User: Which surface of the target does this nanobody cover? The target is a helix-turn-helix protein from Paraburkholderia megapolitana.

Target: MSYQELISKALKGRSVNSVAKILGIPQPSLDRYVKGTQIPNYDVAFRMAEEAGVPPGEAFKMLADEAKRRKEEGQKPSFSRCSK

Starting nanobody: DVQLVESGGGLVQAGGSLRVSCAASGRTISDFNTGWFRQAPGKEREFVAAIGWLTLRTYYADSVKGRFTISRDSAKNTVYLQMNSLKPEDTAVYYCAAYERGPSSALTIPGYYTYWGQGTQVTVSS

Expert: It covers the target's helical stretch from Phe46 to Glu51, the following Gly53 to Pro56, and nearby Arg14, Ile22 and Leu23. The binder's CDR2 loop gathers around target Glu50, while CDR3 reaches Glu51. Numbering is sequential along each chain, with no antibody scheme. All structures and outcomes here are computed, so real binding may differ.

User: Binder Leu54 rests against target Phe46, Ala49, Glu50 and Pro56, and its backbone hydrogen-bonds to Glu50. Would Leu54Ile tighten or loosen the grip?

Expert: Tighten it, the prediction says, so this becomes the working design. Ile54 keeps the same contacts, and binder Ser104 now touches Glu50. Isoleucine branches closer to the backbone and may steady the loop on this largely nonpolar patch.

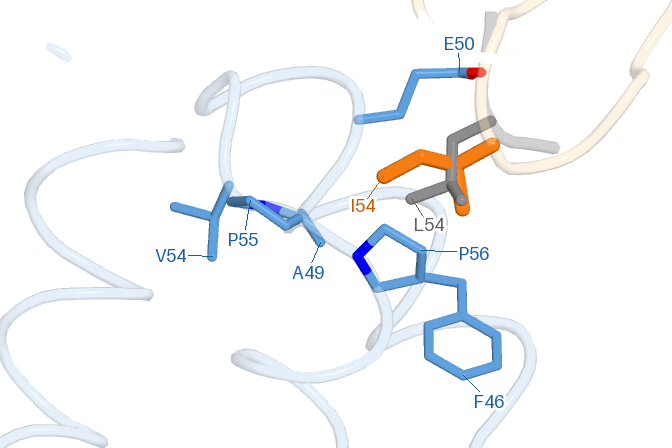
Leu54Ile beside target Phe46, Ala49, Glu50 and Pro56, with the old side chain gray, the new one orange and target residues blue. Each close-up shows one of several predicted models, with close polar atoms joined by dashes; a bond that most other predictions lack is treated as absent in the text.

User: Binder Trp53 lies across target Glu50, Gly53, Val54 and Pro56 and hydrogen-bonds with Glu50. Binder Leu56 grazes Glu50, and Pro103 grazes Lys12, Glu50 and Glu51. Does Trp53Ser+Leu56His+Pro103Asp tend to improve or spoil binding?

Expert: It is predicted to spoil it badly, leaving no reliable placement on the target. Losing the broad ring or bringing aspartate near two glutamates could each hurt, but their effects cannot be separated.

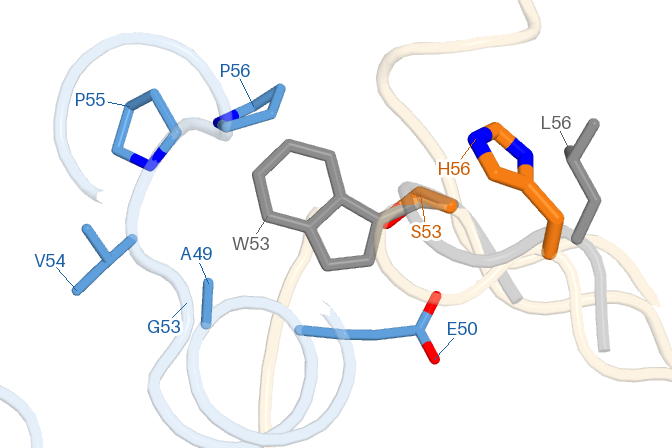
Trp53Ser and Leu56His overlaid on the earlier pose, near target Glu50, Gly53, Val54 and Pro56.

User: Binder Ile109, in CDR3, has no lasting contact with the target. Does Ile109Arg improve binding?

Expert: No, it is roughly neutral in the prediction and is not kept. Arginine finds no steady partner either, probably because this position lies outside the interface.

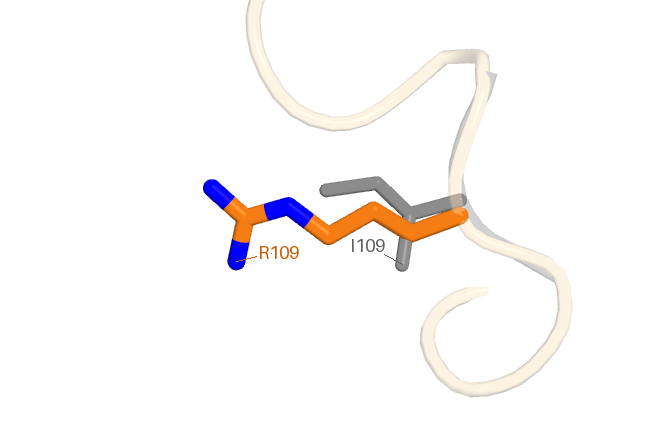
Ile109Arg, with no target residue near enough to show.

User: Binder Thr55 sits against target Phe46, Arg47 and Glu50, hydrogen-bonding to Glu50 through both backbone and side chain. Should I prioritize Thr55Asn?

Expert: No, predicted binding falls sharply, and the docking becomes uncertain. Asparagine can also hydrogen-bond, but it probably cannot match threonine's compact pairing of a hydroxyl for bonding and a methyl for packing.

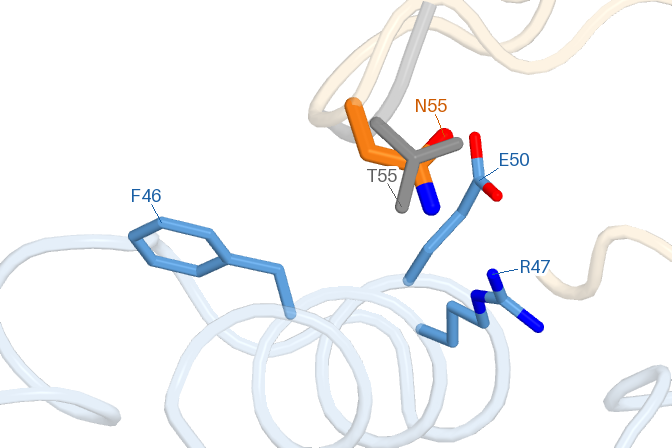
Thr55Asn beside target Phe46, Arg47 and Glu50.

User: Binder Phe32 has no steady target contact, Gly52 skims target Glu50, and Ser104 touches Glu50 and hydrogen-bonds to Glu51 through backbone and side chain. After Phe32Tyr+Gly52Ser+Ser104Tyr, does binding go down?

Expert: No, it is expected to go up, and all three join the working design. Ser52 nestles against Glu50 and hydrogen-bonds to it, Tyr104 keeps only the backbone bond to Glu51, and Tyr32 stays off the target. Binder Arg57 gains a salt bridge to Glu50 and loses a bond to the backbone of target Leu23. Extra bonding around Glu50 may explain the gain, though no single mutation can be credited.

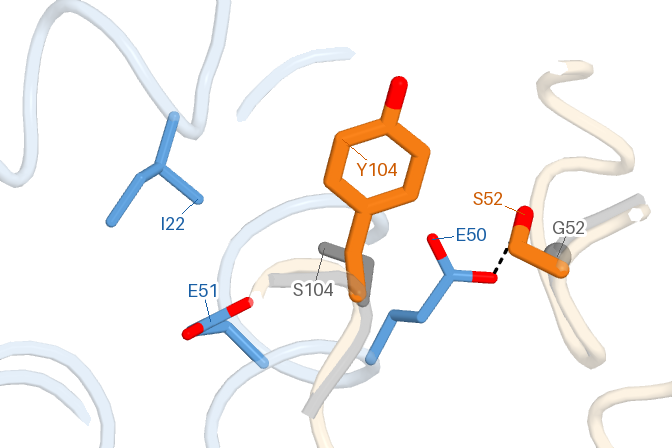
Ser104Tyr and Gly52Ser with target Ile22, Glu50 and Glu51.

User: Binder Trp53 still covers target Glu50, Gly53, Val54 and Pro56, Thr55 bonds to Glu50, and Pro103 now leans on Glu51. Would Trp53Glu+Thr55Ser+Pro103Gln tighten or loosen the grip?

Expert: Loosen it greatly, according to the model, which finds no dependable arrangement. The variant puts a negative charge near Glu50, removes threonine's methyl and gives up proline's rigidity. Any of these could contribute.

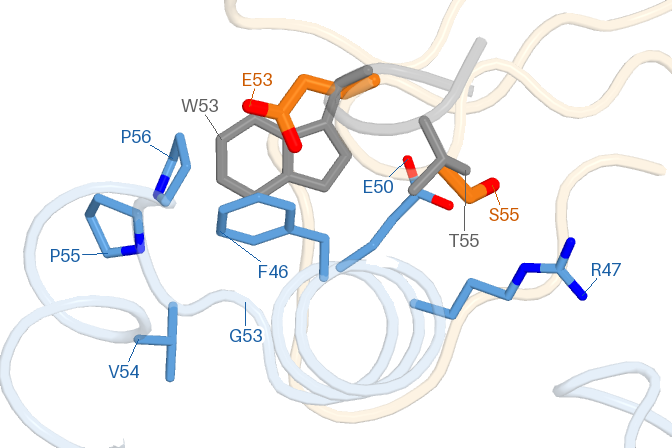
Trp53Glu and Thr55Ser overlaid on the earlier pose, near target Phe46, Arg47, Glu50 and Pro56.

User: Binder Arg57 bonds to the backbone of target Ile22, pairs with Glu50 and lies against Arg47 despite their like charges. Does Arg57Met tend to improve or spoil binding?

Expert: It spoils predicted binding severely, with no trustworthy pose. Methionine removes the like-charge pairing but cannot supply arginine's hydrogen bond or salt bridge, which apparently matter more.

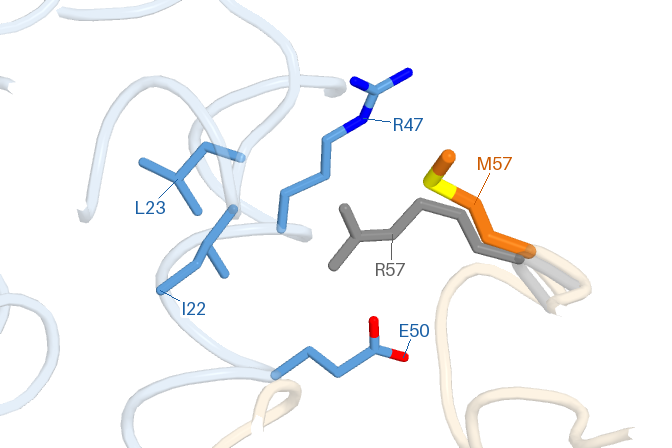
Arg57Met overlaid on the earlier pose, beside target Ile22, Leu23, Arg47 and Glu50.

User: Binder Gly102 only brushes target Glu50. Does Gly102Tyr improve binding?

Expert: No, computed binding is far worse, and the nanobody has no clear position. A large ring may not fit here, or CDR3 may need a backbone shape that glycine adopts most easily.

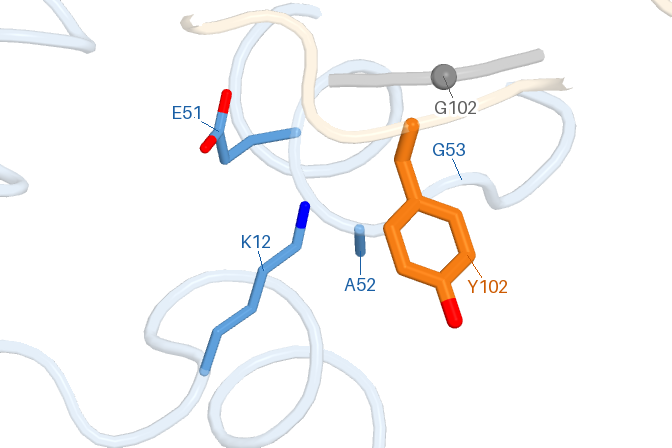
Gly102Tyr near target Lys12, Glu51, Ala52 and Gly53.

User: Binder Trp53 spans target Glu50, Gly53, Val54 and Pro56, Leu56 grazes Glu50, and Arg57 contacts Ile22, Arg47 and Glu50. Should I prioritize Trp53Tyr+Leu56Phe+Arg57Ser?

Expert: No, expected binding drops steeply, without a convincing complex. Replacing Arg57 alone was already damaging, so its loss could suffice. Whether tyrosine can stand in for Trp53 remains open.

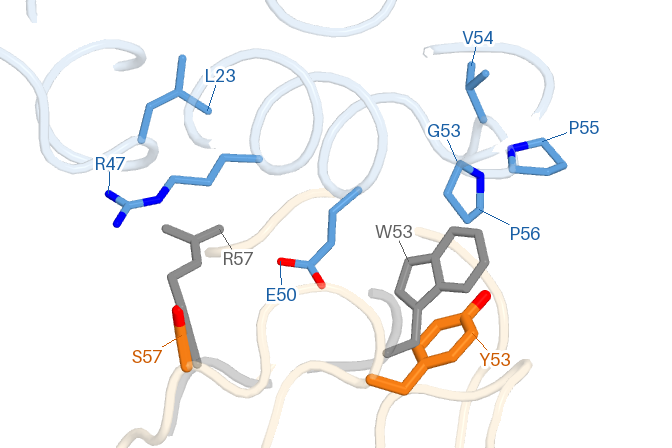
Trp53Tyr and Arg57Ser overlaid on the earlier pose, near target Leu23, Arg47, Glu50 and Pro56.

User: Binder Ser52 touches target Glu50 and hydrogen-bonds to it. After Ser52Asn, does binding go down?

Expert: Yes, a long way in the prediction, and the pose is unresolved. Both glycine and serine are accommodated here, which suggests that asparagine is too large for the space beside Glu50.

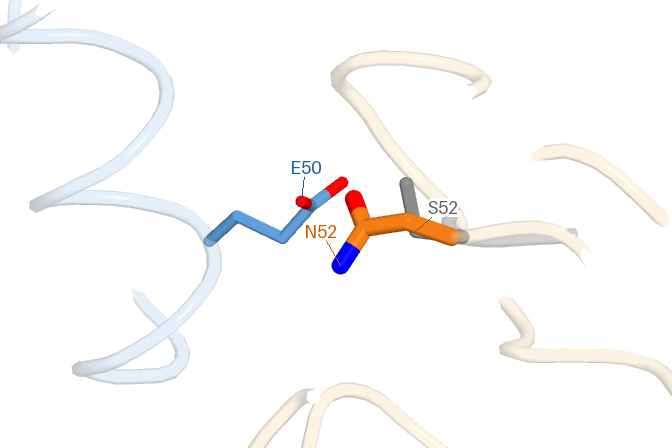
Ser52Asn overlaid on the earlier pose, next to target Glu50.

User: Binder Trp53 covers target Glu50, Gly53, Val54 and Pro56, Ile54 meets Phe46, Ala49, Glu50 and Pro56, and Tyr112 makes no steady contact. Would Trp53Arg+Ile54Phe+Tyr112Ser tighten or loosen the grip?

Expert: Loosen it drastically, by prediction, with no settled binding mode. Arginine may cover the patch poorly, phenylalanine may crowd it, and Tyr112 may have been supporting CDR3. The cause is not isolated.

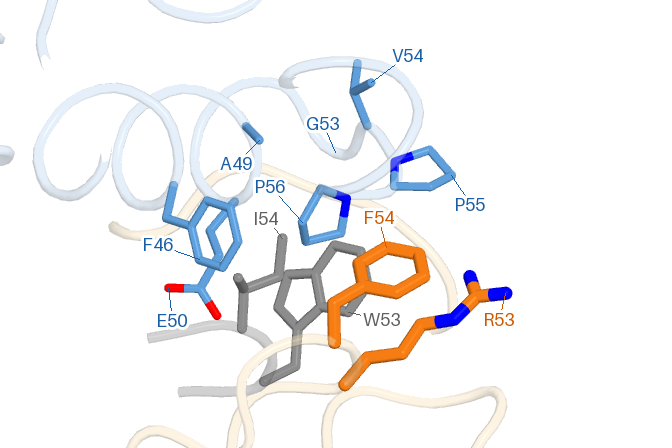
Ile54Phe and Trp53Arg near target Phe46, Ala49, Glu50, Val54 and Pro56.

User: Binder Asn33, in CDR1, has no persistent target contact. Does Asn33Gly tend to improve or spoil binding?

Expert: It is predicted to improve it, and the working design takes it on. Gly33 makes no steady contact either, but binder Arg101 now reaches target Gly53, while Arg57 loses its salt bridge to Glu50. The contacts do not clearly explain the gain; removing the side chain may let neighboring loops settle.

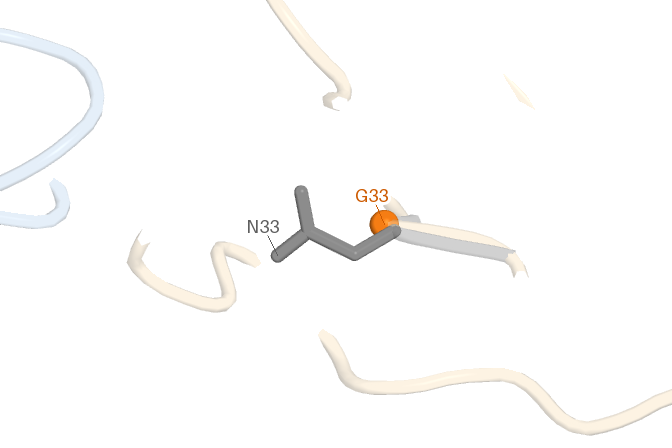
Asn33Gly, with no target residue within drawing range.

User: Binder Ser52 still sits against target Glu50 with its hydrogen bond. Does Ser52Phe improve binding?

Expert: No, modelled binding is much worse, and no credible pose emerges. Phenylalanine lacks the hydroxyl and adds considerable bulk. As with asparagine, limited room is the likely problem.

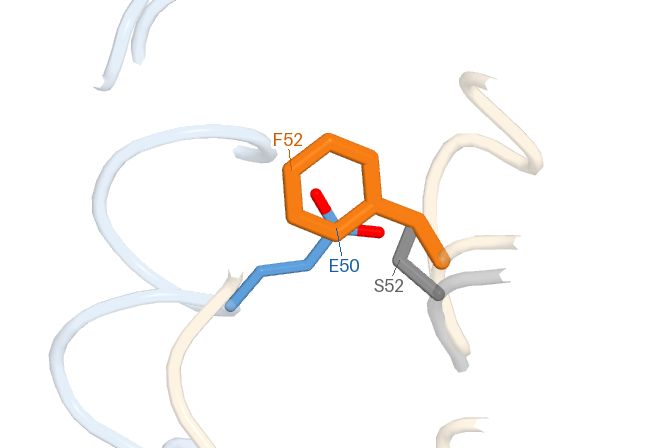
Ser52Phe next to target Glu50.

User: Binder Arg101 rests on target Gly53 and Pro55, Gly102 skims Glu50, and Ser105 touches Ile22 and hydrogen-bonds to Arg14 and Glu51. Should I prioritize Arg101Lys+Gly102Leu+Ser105Asn?

Expert: No, predicted binding falls heavily, and the interface is undefined. Leucine may cause the same trouble as tyrosine at position 102, although disturbing Arg101's packing or Ser105's bonds could also matter.

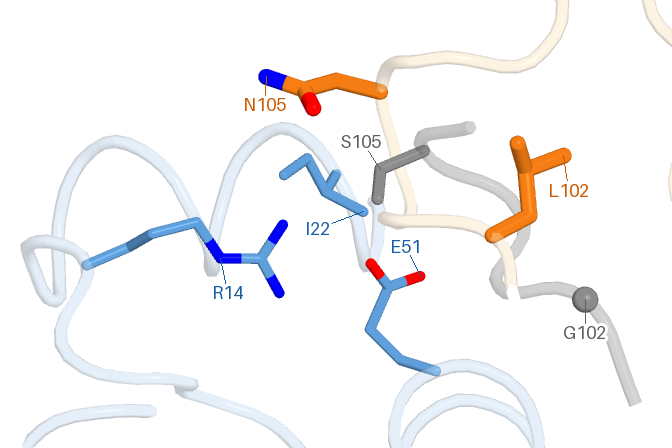
Ser105Asn and Gly102Leu overlaid on the earlier pose, near target Arg14, Ile22 and Glu51.

User: Binder Thr55 remains against target Phe46 and Arg47, hydrogen-bonded to Glu50. After Thr55Lys, does binding go down?

Expert: Yes, it is expected to fall markedly, with no reliable docking. Lysine could in principle pair with Glu50, but it is long and brings positive charge near Arg47. Together with the asparagine result, this suggests that threonine's shape matters.

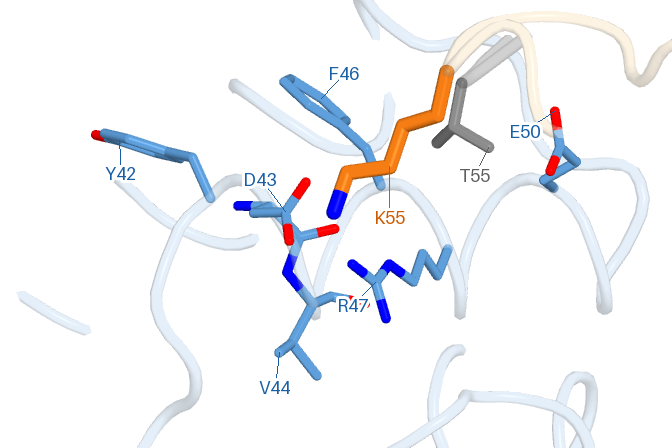
Thr55Lys overlaid on the earlier pose, near target Asp43, Phe46, Arg47 and Glu50.

User: Binder Tyr104 holds target Glu51 through a backbone hydrogen bond. Would Tyr104His tighten or loosen the grip?

Expert: Loosen it considerably, the model indicates. His104 keeps that bond, touches both Glu50 and Glu51, and adds a hydrogen bond to Glu50, while binder Arg57 stops packing against target Arg47. These contacts do not account for so large a drop, and they show that an added bond need not mean a better design.

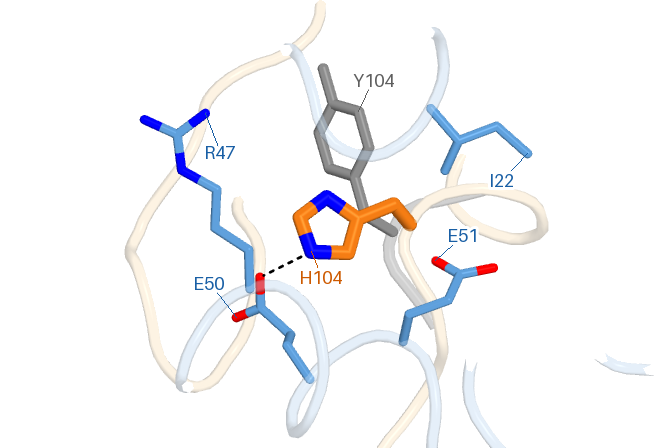
Tyr104His with target Ile22, Arg47, Glu50 and Glu51.

User: Which design comes out best overall?

Expert: The working design carrying Phe32Tyr+Asn33Gly+Gly52Ser+Leu54Ile+Ser104Tyr. It is predicted to bind far better than the start, with moderate confidence in its interface.

Final nanobody: DVQLVESGGGLVQAGGSLRVSCAASGRTISDYGTGWFRQAPGKEREFVAAISWITLRTYYADSVKGRFTISRDSAKNTVYLQMNSLKPEDTAVYYCAAYERGPYSALTIPGYYTYWGQGTQVTVSS

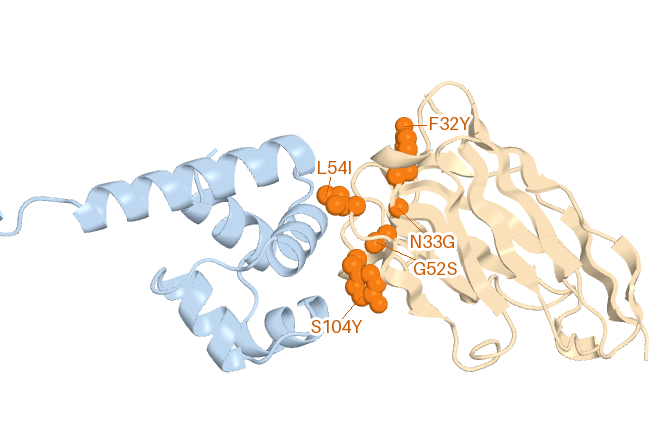
The final complex, with the target pale blue, the binder pale orange and side chains that differ from the start as orange spheres.

User: What does this target want from a binder?

Expert: The predictions favor a CDR2 that surrounds target Glu50 with hydrogen bonds, from the small hydroxyl side chains of binder Ser52 and Thr55 and the backbones of positions 53 to 55. Beside these, they favor branched, nonpolar Ile54 against target Phe46, Ala49 and Pro56, and Arg57 reaching the backbone of target Ile22. Binder Trp53 provides broad cover from target Gly53 to Pro56, though it was never changed alone.

In CDR3, the favored design keeps Arg101 on target Gly53 and Pro55, glycine at 102, Pro103 and Tyr104 at target Glu51, and Ser105 bonded to target Arg14 and Glu51. Away from the interface, glycine is preferred to asparagine at binder position 33.

The predictions argue against anything larger than serine at binder position 52, bulk at 102, asparagine or lysine at 55, removing the arginine at 57, and histidine at 104.